A nanobody against uroporphyrin-III C-methyltransferase

The target is a protein from Alphaproteobacteria annotated as uroporphyrin-III C-methyltransferase. Its site combines loops bearing hydrophobic and charged side chains with neighbouring stretches of helix. The binder is a nanobody of 114 residues.

Target sequence: MHSPISIGRVYEPSSPDDGLRVLVDRLWPRGLSKNEAAVDLWPKDITPSSELRKLYHSGSMSWDDFYKAYQRELNAADDALQAFEQTVSGRCLRLLTAAKNLERNHAVVLREVLLRRARG

Starting binder: QVQLVESGGGLVQVGGSLRLSCVVSGSVDDDSNMGWYRQAPGKRREMVADISFFGSKYYAGSVKGRFTISRDNAKKTSYLQMNNVKPEDTGVYYCRLVDDDEYWGQGTQVTVSS

The predicted pose of the binder on its target:
Amino acid sequence: MHSPISIGRVYEPSSPDDGLRVLVDRLWPRGLSKNEAAVDLWPKDITPSSELRKLYHSGSMSWDDFYKAYQRELNAADDALQAFEQTVSGRCLRLLTAAKNLERNHAVVLREVLLRRARG
Amino acid sequence: QVQLVESGGGLVQVGGSLRLSCVVSGSVDDDSNMGWYRQAPGKRREMVADISFFGSKYYAGSVKGRFTISRDNAKKTSYLQMNNVKPEDTGVYYCRLVDDDEYWGQGTQVTVSS
């Protein structure tokens, strides 16, 4: 597969094919040492805000509303996104999260934003 | 409880160097990230540099190659080494610490004169 950005659980073993391993959770994964996680980058500035994360996890916000709200946060975080993009320039990424649902989580939103920004 | 205190700001000539420090007091987790933001008069606060607790570094494009962020976890301190400063680097520099929440320092003024 030639996707420049993949998504996985931080608890899964690392693979040589992962490229840069980027933790996209605001909090460090429970029960996982730095060495075990093999995380290369932890750009907390482009993760969902504490407020947004708490609203979603409390059940006060639908997935669709979270999706839109996180996109708005990312659109307002251009400086942080540019710094991240310059840091990772030209390399494949694996976005890592402790979230169990890999189809509906913030890493999916971030991946879409990063890919959209790369196409111009 | 958590307090961030910046120091090292002041006047510096164009092309000169300045080192900012930020000391964290209070109880914070070892997994916090530390960073520096700046704000010029009439502009929004912008990211300058960030460093994770394990040492990954991020820089705004406007300072990359001129500024260096570092941290000393034993001293709970982050540093911003500013080299080859330009007039556009003038502003108030704020230390930021992020764990689950985020914390800001009071700011320290940096003024670049020609």

Numbering is sequential along each chain rather than following an antibody scheme. All structures and binding outcomes are predictions, untested by experiment. Each variant mutates the incumbent, the best binder so far.

Introducing Asp50Lys + Tyr59Met into CDR2 greatly decreases predicted affinity. Asp50 lies near the like-charged target Asp45, while Tyr59 grazes the target's Ala83 and Gln86. Lysine might seem a better partner for Asp45, but the variant has no reliable pose, and the old contacts do not explain why.

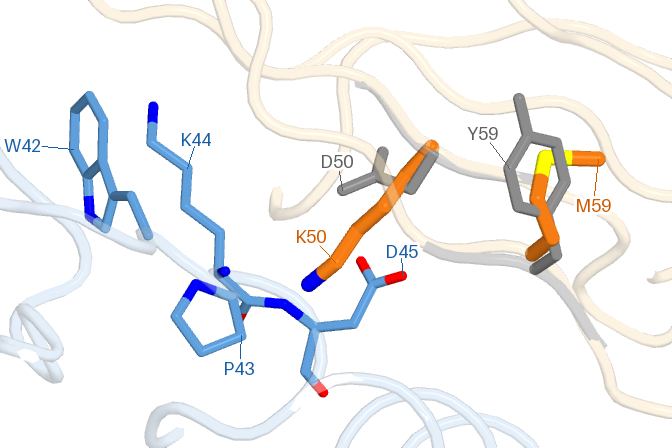
Asp50Lys + Tyr59Met near target Lys44 and Asp45, with old side chains gray, new ones orange and target residues blue. The close-ups each come from a single predicted structure, whose polar contacts are dashed; the text goes by what most predictions agree on, which may be fewer bonds.

Versus the incumbent, Ser52Asp + Phe53His + Tyr58Phe is predicted to bind far worse, with no dependable pose. In CDR2, Phe53 rests against the target's Trp28, Lys34 and Trp42, and Ser52 skims Trp42. Added polarity may suit this aromatic surface poorly, although the simultaneous change at 58 prevents attribution.

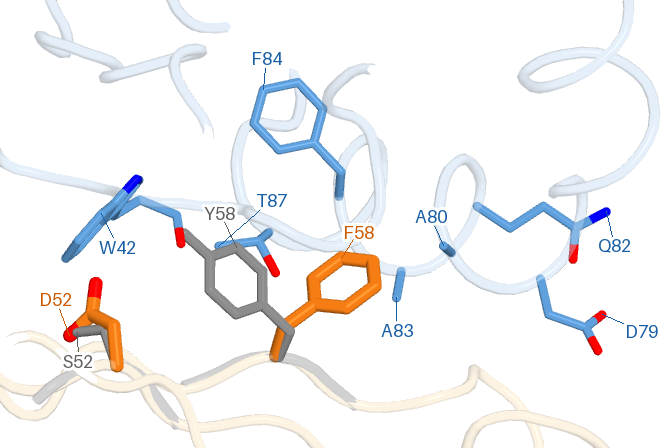
Tyr58Phe + Ser52Asp near target Trp42, Phe84 and Thr87.

Following Ser56Gly + Tyr58Ile, the binder is predicted to bind more strongly, and this variant becomes the incumbent. The two CDR2 mutations give up hydrogen bonds to the target backbone at Asp40 and Trp42. Ile58 keeps the tyrosine's contacts with target Pro43, Phe84 and Thr87, and trades Leu41 for Ala83. The binder's Met47 and Tyr59 gain backbone hydrogen bonds to target Asp79 and Thr87, respectively, suggesting a closer fit against the helix.

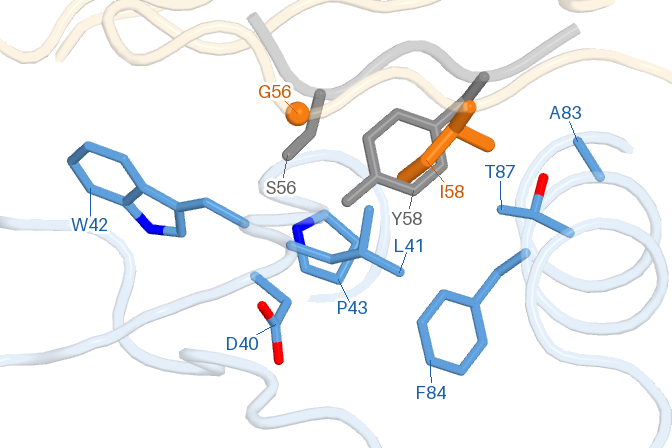
Tyr58Ile + Ser56Gly beside target Asp40, Leu41, Pro43 and Phe84.

Introducing Asp30Val + Phe53Lys + Val98Thr sharply lowers predicted affinity and leaves the pose uncertain. The binder's Asp30 and Phe53 both lie by target Lys34, so the mutations remove a negative charge and add a positive one beside it. Repulsion is plausible, but threonine also makes CDR3 more polar where Val98 meets target Lys44.

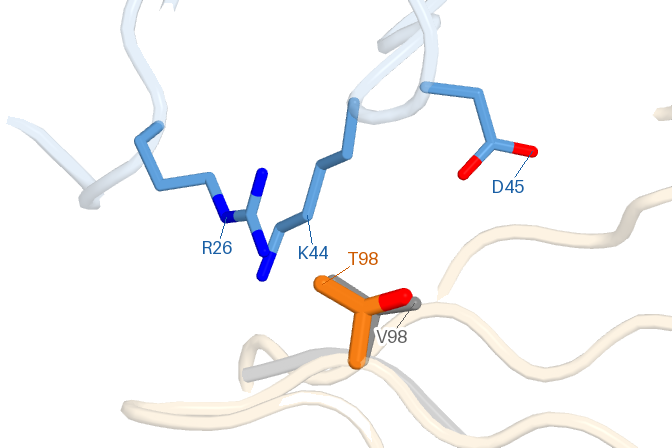
Val98Thr near target Arg26, Lys44 and Asp45.

Compared with the incumbent, Asn33Asp + Ser52Lys is expected to bind much worse, and no convincing complex forms. Asn33, in CDR1, hydrogen-bonds to the backbone of target Trp42 and lies against Lys44. Aspartate lacks the amide's hydrogen donor, while lysine at 52 may crowd Trp42.

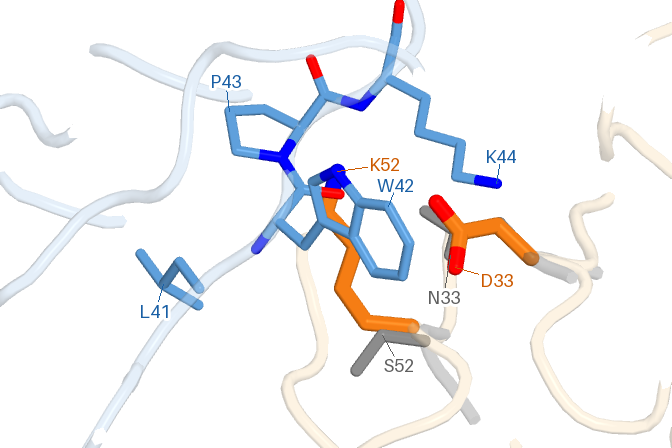
Asn33Asp + Ser52Lys near target Trp42 and Lys44.

Following Asp30Phe + Arg96Ser, modelled binding is far weaker, without a settled pose. Arg96, in CDR3, forms a salt bridge with target Asp45 that serine cannot make. This is a likely cost, though the CDR1 mutation also removes an acid near target Lys34.

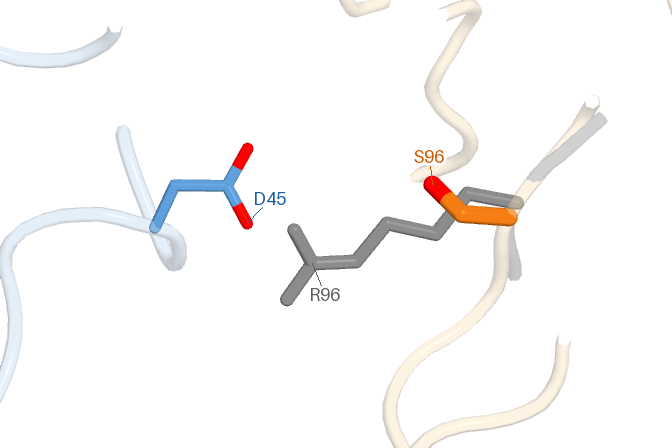
Arg96Ser beside target Asp45.

Introducing Ser52Phe + Gly56Ile + Ile58Leu greatly reduces predicted affinity, yielding no trustworthy pose. Ser52 only brushes target Trp42, and Gly56 the target's Asp40 and Leu41. Such light contact need not mean spare room, and the bulky replacements may obstruct CDR2. Leucine at 58 is the most conservative of the three changes.

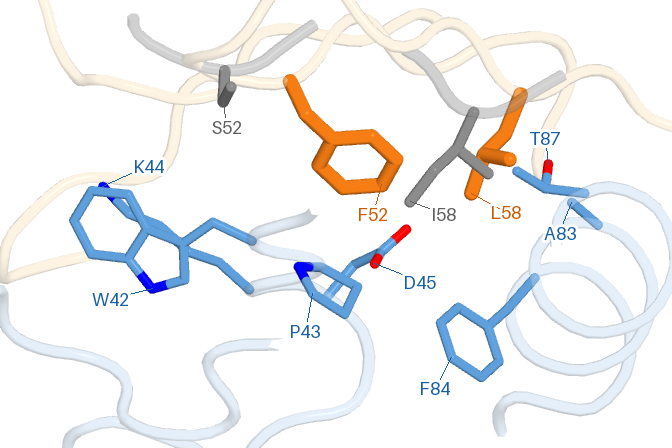
Ile58Leu + Ser52Phe near target Trp42, Pro43 and Phe84.

Versus the incumbent, Phe54Leu + Ile58Val is predicted to bind far worse, and its placement is unreliable. Phe54, in CDR2, covers target Trp28 and the loop from Val39 to Trp42, while Ile58 reaches the helix at Phe84. Both replacements are hydrophobic but smaller, so they may underfill these surfaces.

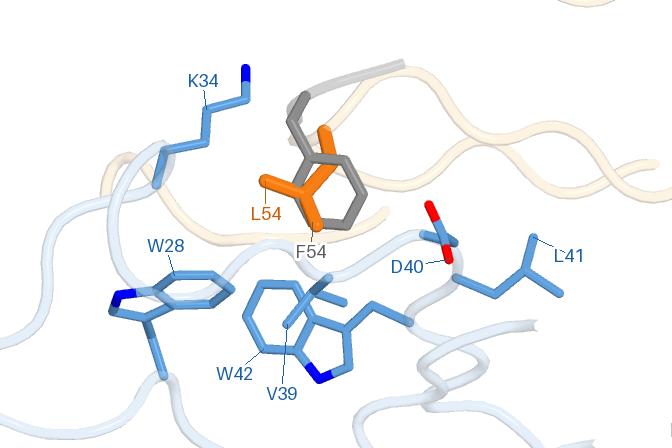
Phe54Leu beside target Trp28, Val39, Leu41 and Trp42.

Following Ile58Leu + Val98Ile, predicted binding is far stronger, and the variant is carried forward. Leu58 exchanges target Ala83 for Leu41 while retaining Pro43, Phe84 and Thr87, and the binder's Met47 picks up Ala83. Ile98 keeps valine's packing and backbone hydrogen bond with target Lys44. Its extra carbon may improve that fit, but these modest changes hardly explain so large a gain. Leucine is evidently tolerated at 58, which points to positions 52 and 56 in its earlier setback.

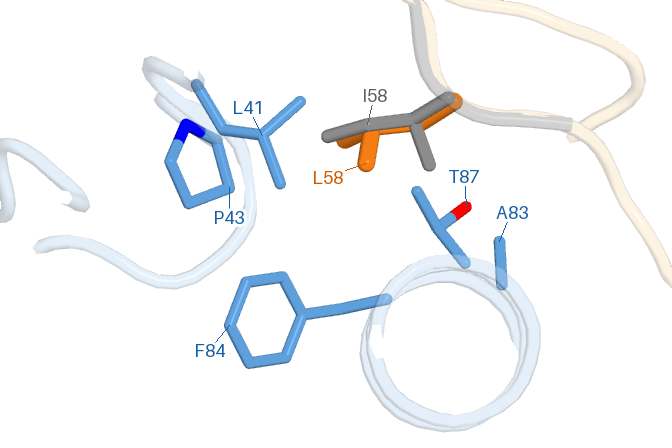
Ile58Leu beside target Leu41, Pro43, Ala83 and Phe84.

Introducing Asn33Tyr + Lys57Val + Arg96Lys causes a large fall in predicted affinity, with no credible pose. Lys57, in CDR2, scarcely reaches the target. More plausibly, tyrosine cannot reproduce Asn33's bond to the target's Trp42 backbone, or lysine, despite its charge, lacks arginine's reach toward target Asp45.

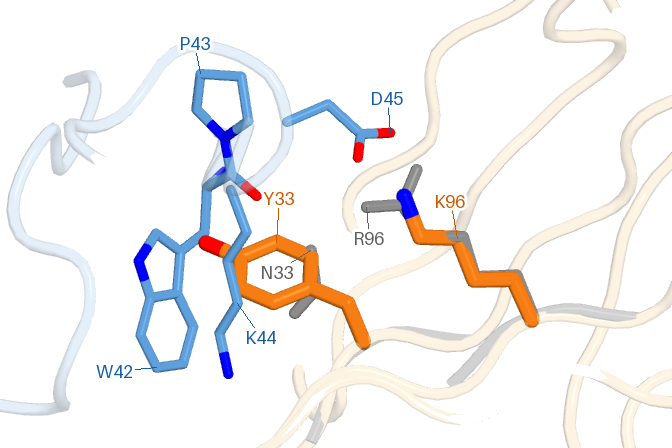
Asn33Tyr + Arg96Lys near target Trp42, Lys44 and Asp45.

Against the incumbent, Ser32Gly + Leu58Ile + Tyr59Phe is predicted to bind better, and it takes over. Gly32, in CDR1, grazes target Lys44 just as serine does. Ile58 again contacts target Ala83 in place of Leu41, and Phe59 restores the backbone hydrogen bond to target Thr87. That bond also accompanies the earlier Ile58 design, so it need not reflect the new ring. Both Ile and Leu serve at 58, hinting that Ile98 contributes to the previous gain.

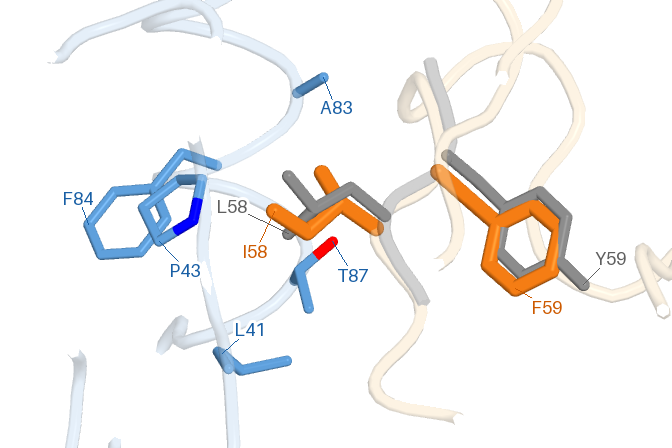
Leu58Ile + Tyr59Phe beside target Pro43, Ala83, Phe84 and Thr87.

Following Phe54Arg + Phe59Asn + Ile98Glu, the binder is expected to bind much more weakly, and no firm pose emerges. Three hydrophobic side chains become polar or charged. Arginine probably suits the target's Val39, Leu41 and Trp42 poorly. Glutamate could complement target Arg26 and Lys44, but would sacrifice the nonpolar packing that Ile98 now makes with both.

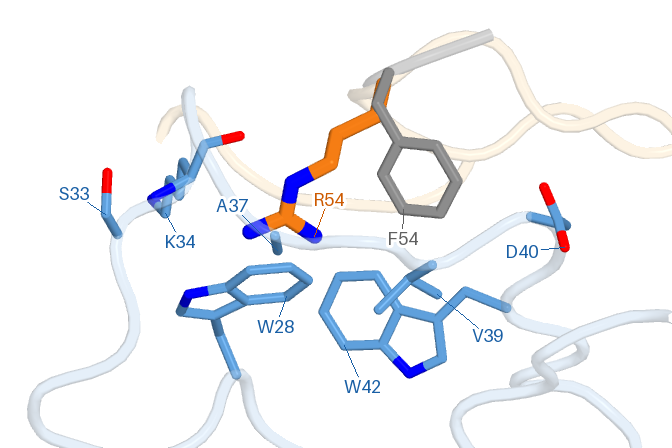
Phe54Arg near target Trp28, Lys34, Val39 and Trp42.

Introducing Gly32Arg + Asn33Glu steeply decreases predicted affinity and leaves the docking unresolved. Arginine brings bulk and like charge near target Lys44, while glutamate removes the amide that bonds to the target's Trp42 backbone. Every replacement of Asn33 fares badly, though none is tested alone.

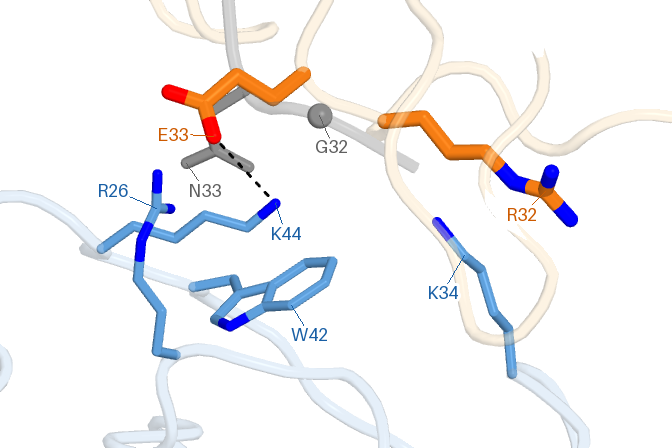
Asn33Glu + Gly32Arg near target Lys34, Trp42 and Lys44.

Versus the incumbent, Asp99Gln + Asp100Glu is predicted to bind about equally well, and it is not adopted. In CDR3, Gln99 retains the backbone hydrogen bond to target Arg26. Glu100 preserves the salt bridges with target Arg53 and Lys54 and the contacts with Arg26, Leu27 and Ser50. This basic patch appears to accept either acid.

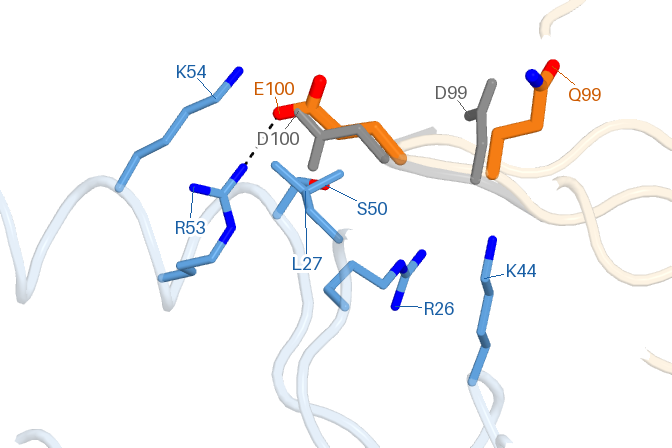
Asp100Glu + Asp99Gln beside target Arg26, Ser50, Arg53 and Lys54.

Following Ile58Phe + Asp100Val, modelled binding is far weaker, with no assured pose. Valine cannot maintain the salt bridges to target Arg53 and Lys54. Phenylalanine may also fit awkwardly against the target helix, although the starting design accommodates tyrosine there.

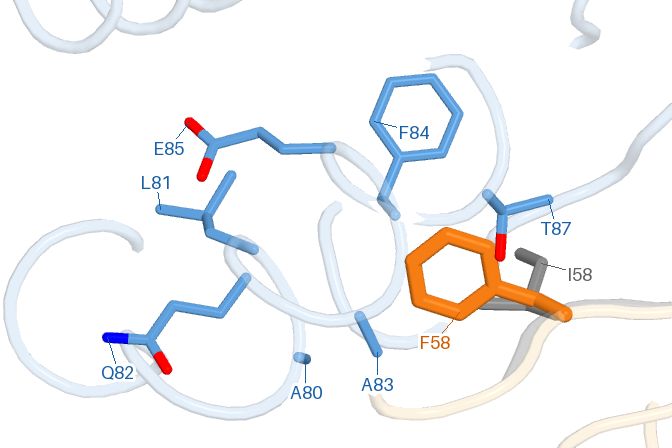
Ile58Phe near target Ala83, Phe84 and Thr87.

Introducing Ser52Gly + Phe53Tyr + Phe54Tyr greatly lowers predicted affinity, and the pose is again doubtful. The binder's two phenylalanines flank target Trp42. Added hydroxyls may be hard to accommodate on this largely nonpolar surface, and glycine may loosen CDR2.

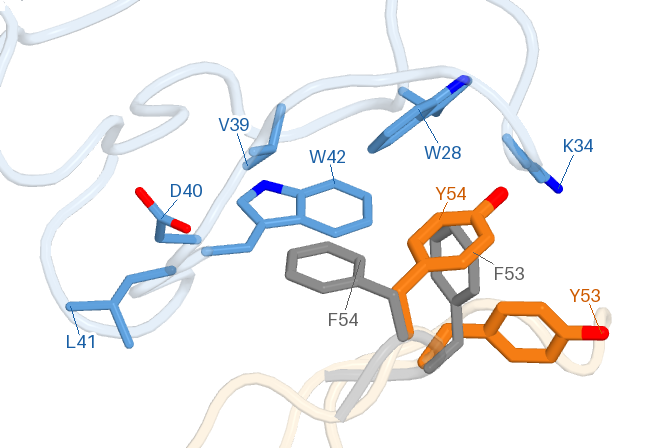
Phe54Tyr + Phe53Tyr beside target Trp28, Leu41 and Trp42.

The best design overall carries Ser32Gly + Ser56Gly + Tyr58Ile + Tyr59Phe + Val98Ile. It is predicted to bind far better than the starting binder, with a confidently modelled interface.

Final binder: QVQLVESGGGLVQVGGSLRLSCVVSGSVDDDGNMGWYRQAPGKRREMVADISFFGGKIFAGSVKGRFTISRDNAKKTSYLQMNNVKPEDTGVYYCRLIDDDEYWGQGTQVTVSS

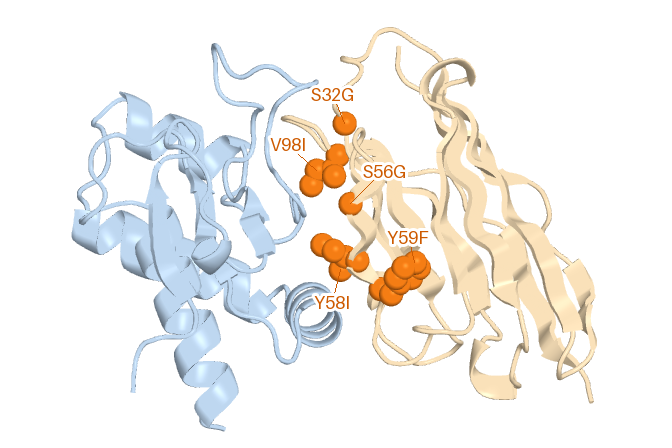
The final complex, with the target pale blue, the binder pale orange and side chains that differ from the start as orange spheres.

Since every variant combines mutations, preferences at single positions remain inferences. The predictions favor a hydrophobic CDR2, with Phe53 and Phe54 around target Trp42 and Ile or Leu at 58 against target Pro43, Phe84 and Thr87. They favor small residues at binder positions 32, 52 and 56, and isoleucine at 98 against target Arg26 and Lys44.

Around this core, the favored polar anchors are Asn33 for the target's Trp42 backbone, Arg96 for target Asp45, and an acid at 100 for target Arg53 and Lys54. The binder's Asp30 and Asp31 also pair with target Lys34 in the final model. The predictions argue against making the phenylalanines at 53 and 54 smaller or more polar, adding bulk at 52 or 56, and replacing the anchors, apart from exchanging Asp for Glu at 100.